# Designing a nanobody against an FtsK gamma domain

The target is an FtsK gamma domain-containing protein from Enterobacterales.

Target sequence: MSEESHKILSLKMDEELYEKTIKFIDQKGLKNLNIKKVQFQFRTGYFRAARVVERIRLEKGVTGTKINKD

Starting nanobody, numbered sequentially along the chain: QVQLQESGGGLVQAGGSLRLSCATSTHIGSFRLMAWFRQAPGKEREFVAVLDVRRGPTDYANSVKNRFTISRDNAKNTVYLQMNSLKPEDTAVYYCAAAKDFLAGTLPEEYDNWGQGTQVTVSS

A model of the two together, with the target as the first chain:
């Protein structure tokens, strides 16, 4: 399996986790947006969870929405 | 402007060990991620290891997992890459990189601070 294929799969997994996380916080509230809760909820690795959480925090920070810091 | 400086590269026999150092000109905590990448001739820069400098978690490329260890010394503003069980395939220029957020991850284009690189050559 090529390095390019691994990169593409990793990016797809990040996008899938992002979508799941958005739905999760829409249901449970932004207080649940932290790395540990995302890891636990979706059984994912630390860095994938961290990338997703940071992405959402930046998006919400642009809109002025307050979120928990890790 | 932040400066990163790698050291510790050299020529080593297969199966040997080296420790690379990356000294930063600023406090290491001003970053979120510090990482090592490497580039062999004619190839693109590839991810090796990453450290969340605030919380401590690490991750590695599959090709170096269980052989390489990334670590830090906050007092010295230095990140290390301990490389054990070296193989000829590990021959490359090794670069230290730093980013202020997690979005960089394993993607070199997302890192905004880079060192000059240090050559590691592993002979058979």
């Amino acid at each position: 399996m090529s390095e390019e294929s691994h990169k593409i799969l990793s990016l797809k997994m990040d996008e899938e986790l992002y979508e799941k996380t958005i739905k999760f916080i829409d249901q449970k509230g932004l207080k649940n947006l932290n790395i540990k809760k995302v890891q636990f909820q979706f059984r994912t690795g630390y860095f994938r969870a961290a990338r997703v959480v940071e992405r959402i925090r930046l998006e919400k920070g642009v809109t002025g929405t307050k979120i928990n810091k890790d | 402007q932040v400066q990163l400086q790698e050291s510790g590269g050299g020529l080593v026999q297969a199966g040997g060990s080296l420790r690379l150092s990356c000294a930063t000109s600023t406090h290491i905590g001003s970053f979120r991620l510090m990482a090592w990448f490497r580039q062999a001739p004619g190839k693109e820069r590839e991810f090796v290891a990453v450290l969340d400098v605030r919380r401590g978690p690490t991750d590695y490329a599959n090709s170096v997992k269980n052989r390489f260890t990334i670590s830090r010394d906050n007092a010295k503003n230095t990140v290390y890459l301990q490389m054990n069980s070296l193989k000829p395939e590990d021959t490359a220029v090794y670069y230290c990189a730093a980013a202020k957020d997690f979005l960089a991850g394993t993607l070199p284009e997302e890192y905004d601070n880079w060192g000059q690189g240090t050559q590691v050559t592993v002979s058979s």

All structures and binding effects described here are a model's plausible estimates, and none has been measured.

## CDR2 and its neighboring loops

The first mutant combines T58I in the binder's CDR2 with F102P in CDR3. The starting design, our first incumbent, cannot be placed reliably on the target, so neither old residue has known contacts. The pair is computed to be unfavorable. Docking remains uncertain, and the effects of losing a hydroxyl and an aromatic ring cannot be separated.

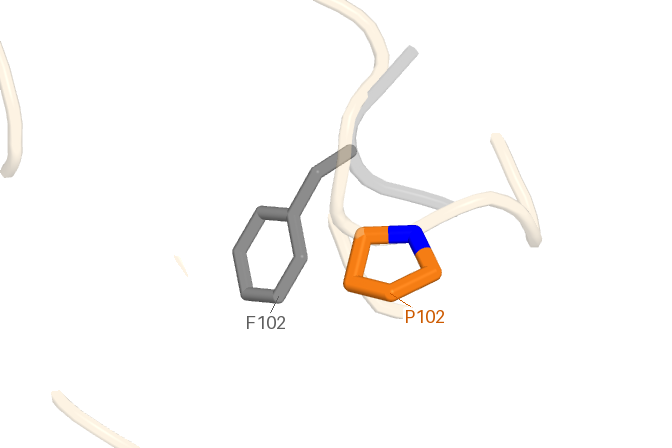
F102P in superposed binders, with no target residue near enough to draw; close-ups show old side chains in gray, new ones in orange and target residues in blue. Only one of the repeated predictions is pictured each time, with dashes for its possible hydrogen bonds; the description keeps to bonds found in a majority of the models.

Next, P57T and D59G replace a rigid proline and an acid in CDR2, neither with an established partner. The result is a predicted loss, again without a dependable pose. Both mutations allow more backbone freedom, which may make the loop harder to order.

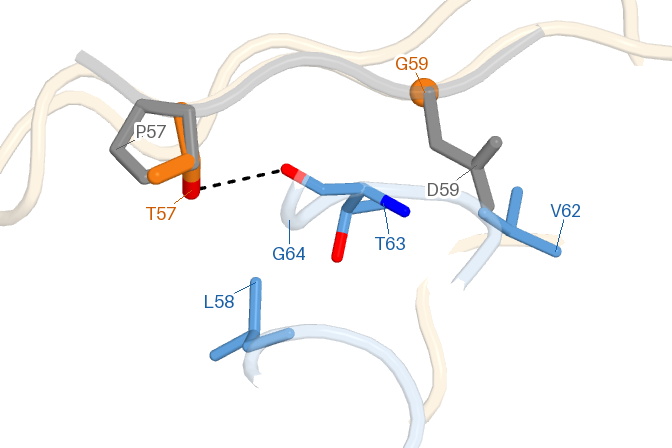
P57T and D59G in superposed binders, with target L58, V62, T63 and G64.

D52W exchanges a small CDR2 acid, also without assigned contacts, for the largest aromatic side chain. The calculation disfavors it. Added hydrophobic surface is not enough here to define a binding mode.

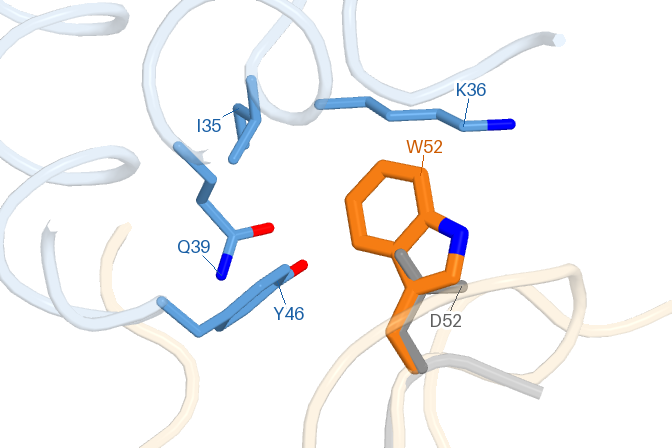
D52W in superposed binders, with target I35, K36, Q39 and Y46.

R55K keeps a positive charge in CDR2, while E109V removes a negative one from CDR3. What the original residues touch is unresolved. Together the mutations are predicted to diminish binding, and no contacts emerge to show which is responsible.

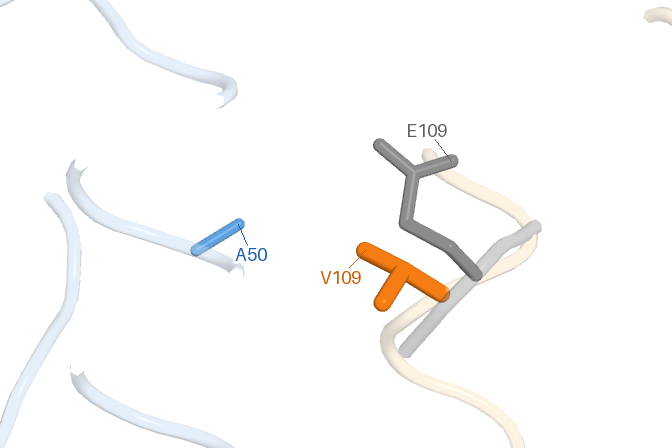
E109V in superposed binders, with target A50.

R32Q in CDR1 and R55L in CDR2 replace two arginines of unknown contacts with neutral residues. This mutant is predicted to be deleterious. Its placement is still unclear, although one possibility is that the binder needs positive charge in these loops.

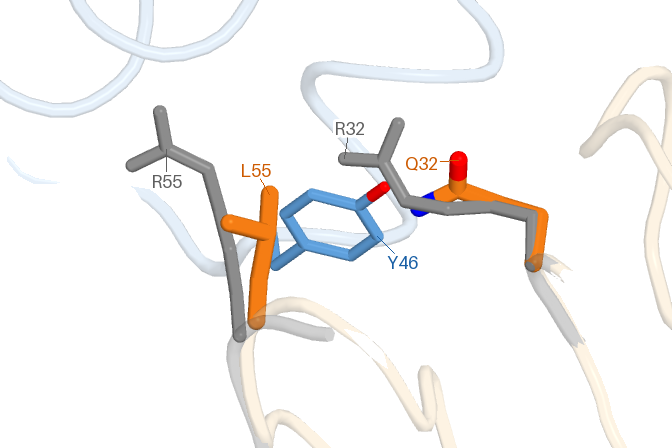
R32Q and R55L in superposed binders, with target Y46.

T58N tests CDR2 position 58 alone, trading a threonine with no known partner for another polar residue. It too is a predicted loss. No contacts explain this, but asparagine lacks the branching next to the backbone that may help threonine support the loop.

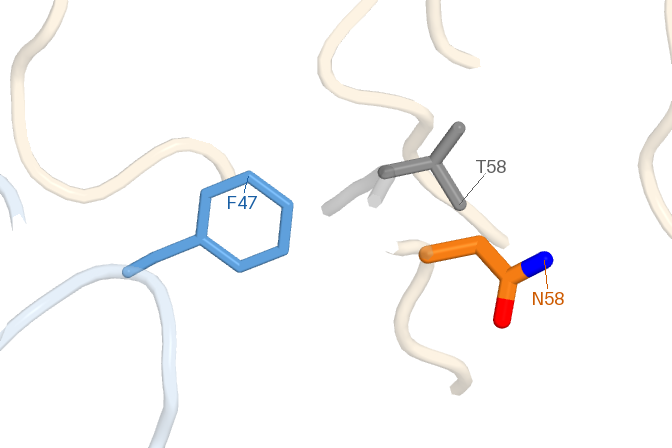
T58N, shown with target F47.

## Hydrophobic positions in CDR1 and CDR3

F31L turns a CDR1 aromatic residue of undetermined contacts into a smaller aliphatic one. The mutation is predicted to be neutral and is not retained. With the complex still poorly defined, this is only weak evidence that the ring is dispensable.

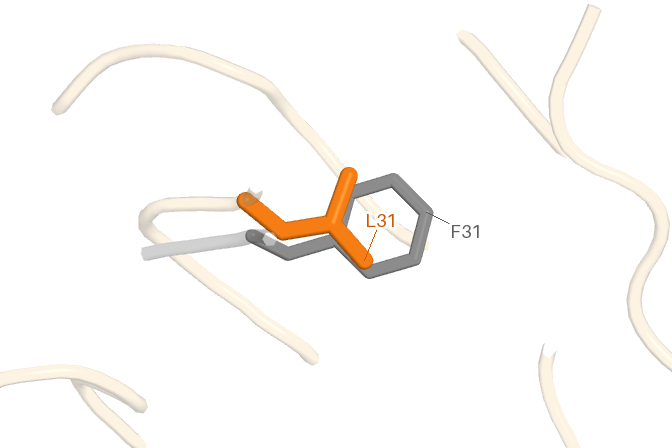
F31L, with no target residue near enough to draw.

L103F makes the opposite exchange in CDR3, where the leucine likewise has no assigned partner. Computed binding is essentially unchanged, and the incumbent stays. The larger side chain does nothing to settle the pose.

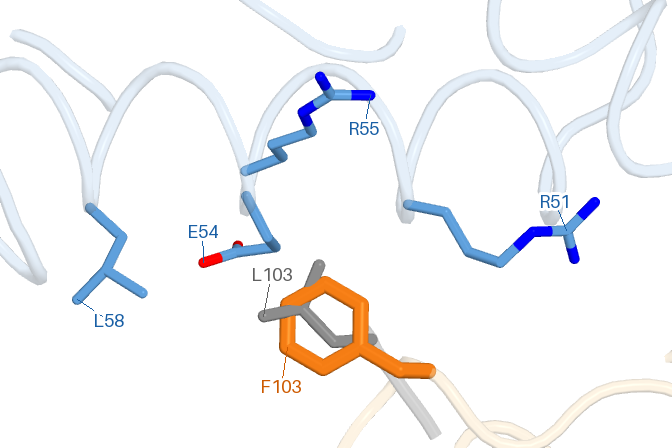
L103F, shown with target R51, E54, R55 and L58.

## CDR2 positions 52, 57 and 59

P57V replaces the proline alone, its contacts still unknown, with a hydrophobic residue of similar size. The calculation disfavors the swap. No reliable interface appears, but the result suggests that size and hydrophobicity do not capture what proline provides.

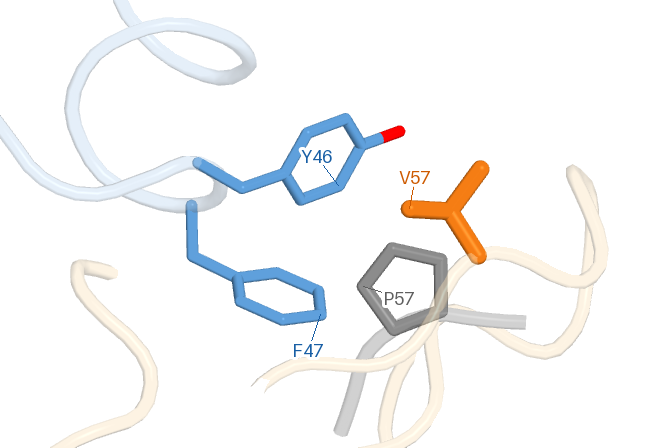
P57V, shown with target Y46 and F47.

P57L offers a longer side chain in place of the same proline. This is also computed to be unfavorable, with docking unresolved. Threonine, valine and leucine all lack the ring that restrains the backbone, so loop shape is a plausible common cause.

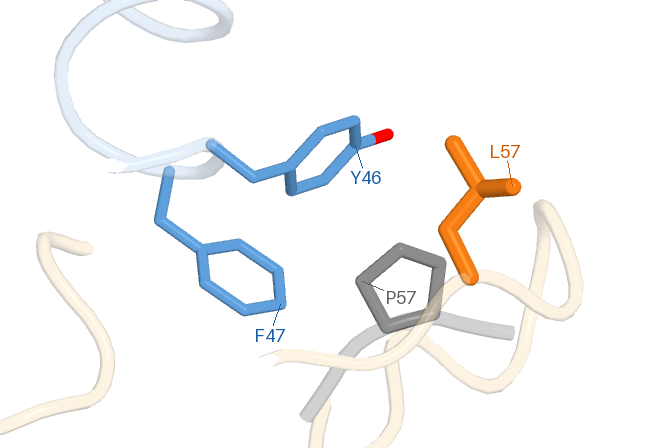
P57L, shown with target Y46 and F47.

D59L substitutes a hydrocarbon side chain for an aspartate with no established contacts. It is predicted to diminish binding and yields no trustworthy pose. Together with the earlier mutant containing D59G, it hints that the carboxylate is useful, although its role cannot be seen.

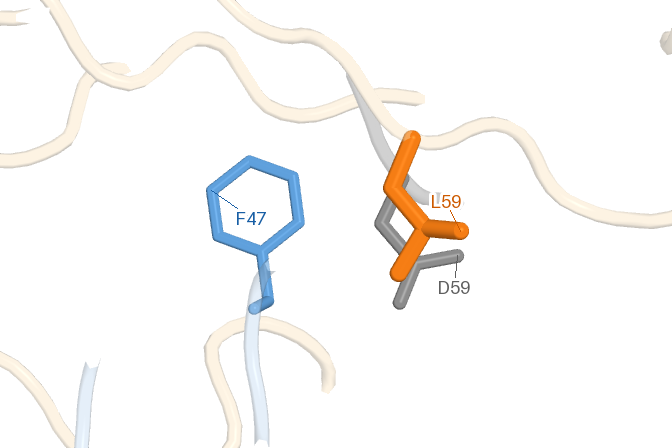
D59L, shown with target F47.

D52G removes the side chain of the other CDR2 aspartate, whose partners remain undefined. A predicted loss follows, and placement stays uncertain. Since both tryptophan and glycine fare worse, the position may need aspartate's particular size and hydrogen-bonding ability.

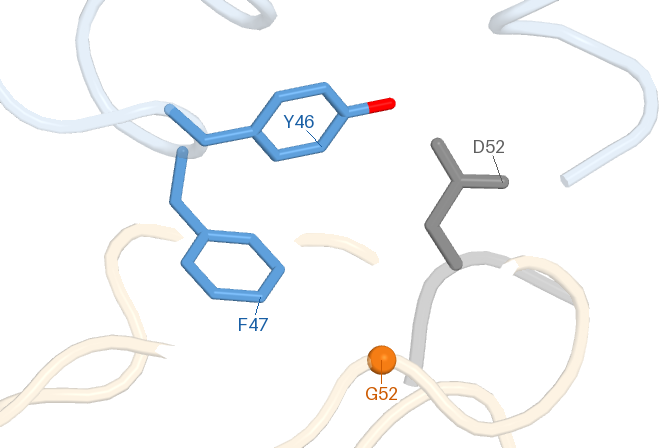
D52G, shown with target Y46 and F47.

## CDR3 positions 102 and 103, and CDR2 position 55

F102L and L103S shrink adjacent hydrophobic residues in CDR3, neither with known contacts. The pair is predicted to be beneficial and becomes the incumbent. The binder now has a credible pose, with L102 resting against target F47, A50 and R51, while S103 only grazes R51. Leucine may fit this helical surface better than phenylalanine, or serine may relieve crowding beside it. Neither mutation is tested alone, so they share the credit.

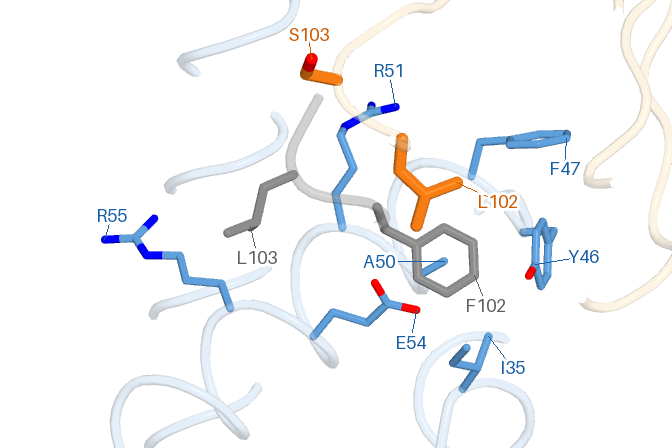
F102L and L103S, shown with target I35, Y46, F47, A50, R51, E54 and R55.

The next mutant pairs R55N with the reversion L102F. In the incumbent, binder R55 lies against target I35 and Y46 and forms a salt bridge with E54, despite the like charge of target R57 nearby. Binder L102 touches target F47, A50 and R51. The combination is computed to be unfavorable, and the defined pose disappears. Asparagine has neither arginine's reach nor its charge, while phenylalanine may crowd the leucine's site. Either could explain the result.

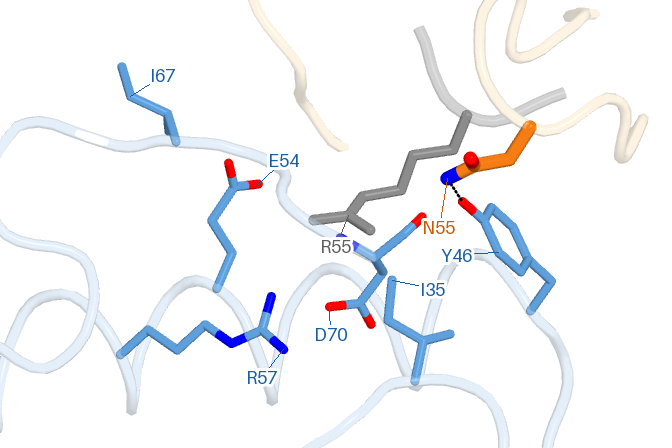
R55N, shown with target I35, Y46, E54, R57, I67 and D70.

## CDR3 and the target's helices

L107I and E109S alter the part of CDR3 facing the target's N-terminal helix. Binder L107 touches target K7, and binder E109 sits close to another acid, target E3. The result is a large predicted gain, and both mutations are carried forward.

I107 now contacts target H6 as well as K7. S109 hydrogen-bonds to target E3 through both backbone and side-chain interactions, and binder P108 also settles against E3. Replacing charge repulsion with hydrogen bonding is a likely contributor, though the isoleucine may matter too. The earlier E109V also removed this charge, in a mutant with a predicted loss, but it came with R55K in a binder lacking a defined pose, and valine has no hydroxyl.

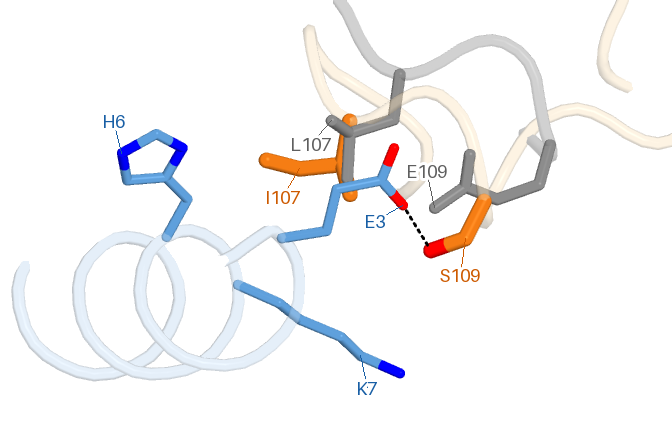
L107I and E109S, shown with target E3, H6 and K7.

L102P and I107G change two hydrophobic CDR3 residues, the first touching target F47, A50 and R51 and the second H6 and K7. The calculation strongly disfavors this mutant, which can no longer be docked reliably. Glycine removes the packing side chain at 107, and proline may distort the loop at 102, as it may have in the first mutant. Their separate costs are unknown.

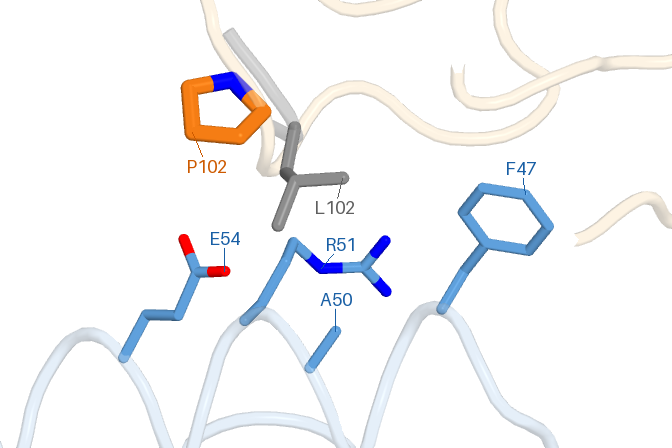
L102P in superposed binders, with target F47, A50, R51 and E54.

A104L enlarges a CDR3 alanine that makes no consistent contact with the target. This single mutation is predicted to boost binding and joins the incumbent. The leucine reaches target S10, L11 and R51, linking the N-terminal helix to the helix bearing R51. Binder S103 gains a backbone hydrogen bond to target R51, while binder L102 loses contact with F47. Filling the space between the helices apparently outweighs that lost contact.

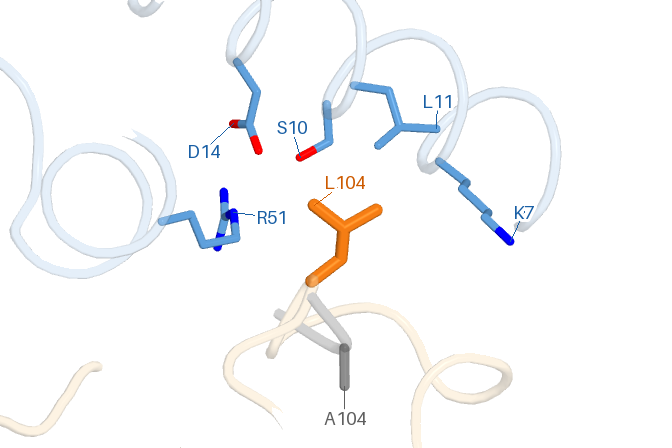
A104L, shown with target K7, S10, L11, D14 and R51.

L104S and S109E replace the leucine lying against target S10, L11 and R51 and the serine bonded to target E3. The pair is predicted to be strongly deleterious, leaving no dependable pose. Serine probably cannot fill the leucine's space, and glutamate presumably restores the repulsion with E3. Both readings agree with the earlier mutants, but the damage cannot be divided between them.

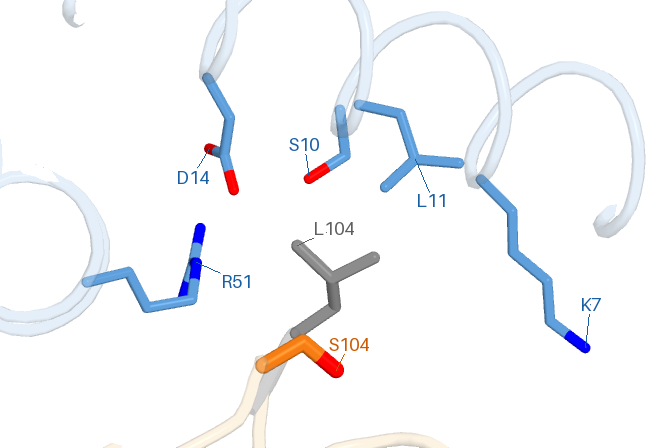
L104S, shown with target K7, S10, L11, D14 and R51.

## The complete interface

The best design overall is the incumbent established by A104L. It carries F102L, L103S, A104L, L107I and E109S, all in CDR3. Its predicted binding is far better than that of the starting design, and its interface is modelled with confidence.

Final sequence: QVQLQESGGGLVQAGGSLRLSCATSTHIGSFRLMAWFRQAPGKEREFVAVLDVRRGPTDYANSVKNRFTISRDNAKNTVYLQMNSLKPEDTAVYYCAAAKDLSLGTIPSEYDNWGQGTQVTVSS

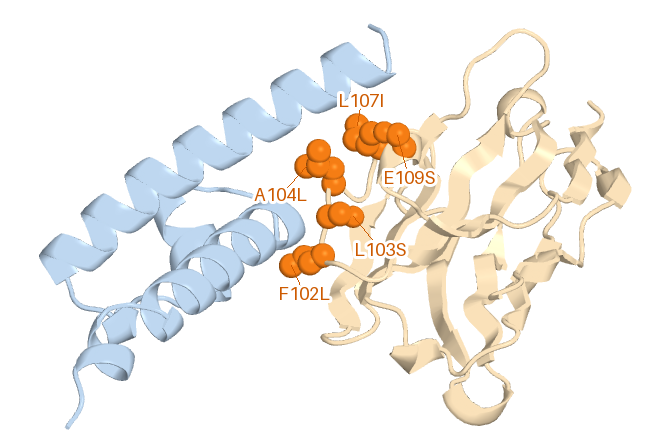
The final complex, with the target in pale blue, the binder in pale orange and side chains that differ from the start as orange spheres.

Around target Y46 and F47, the predictions favor keeping the original binder residues. L33, V50 and D59 lie against F47, P57 against Y46, and D52 touches both while hydrogen-bonding to Y46. Binder R32 and R55 form salt bridges with target E54, which argues for long, positive side chains there, although neither arginine is tested alone.

In CDR3, the predictions favor aliphatic side chains that reach the helices: L102 against target A50 and R51, L104 against S10, L11 and R51, and I107 against E3, H6 and K7. The leucine at 104 has the most direct support. Small polar residues suit 103, which makes a backbone hydrogen bond to target R51, and 109, which bonds to target E3 alongside the packing of P108. Binder E110 supplies a salt bridge to target K7, so an acid is welcome where it meets a base.

The calculations argue against replacing binder D52, P57, T58 or D59 with the residues tried. With less certainty, because the mutations come in pairs, they also disfavor proline at 102, very small side chains at 104 or 107, and a negative charge at 109 facing target E3.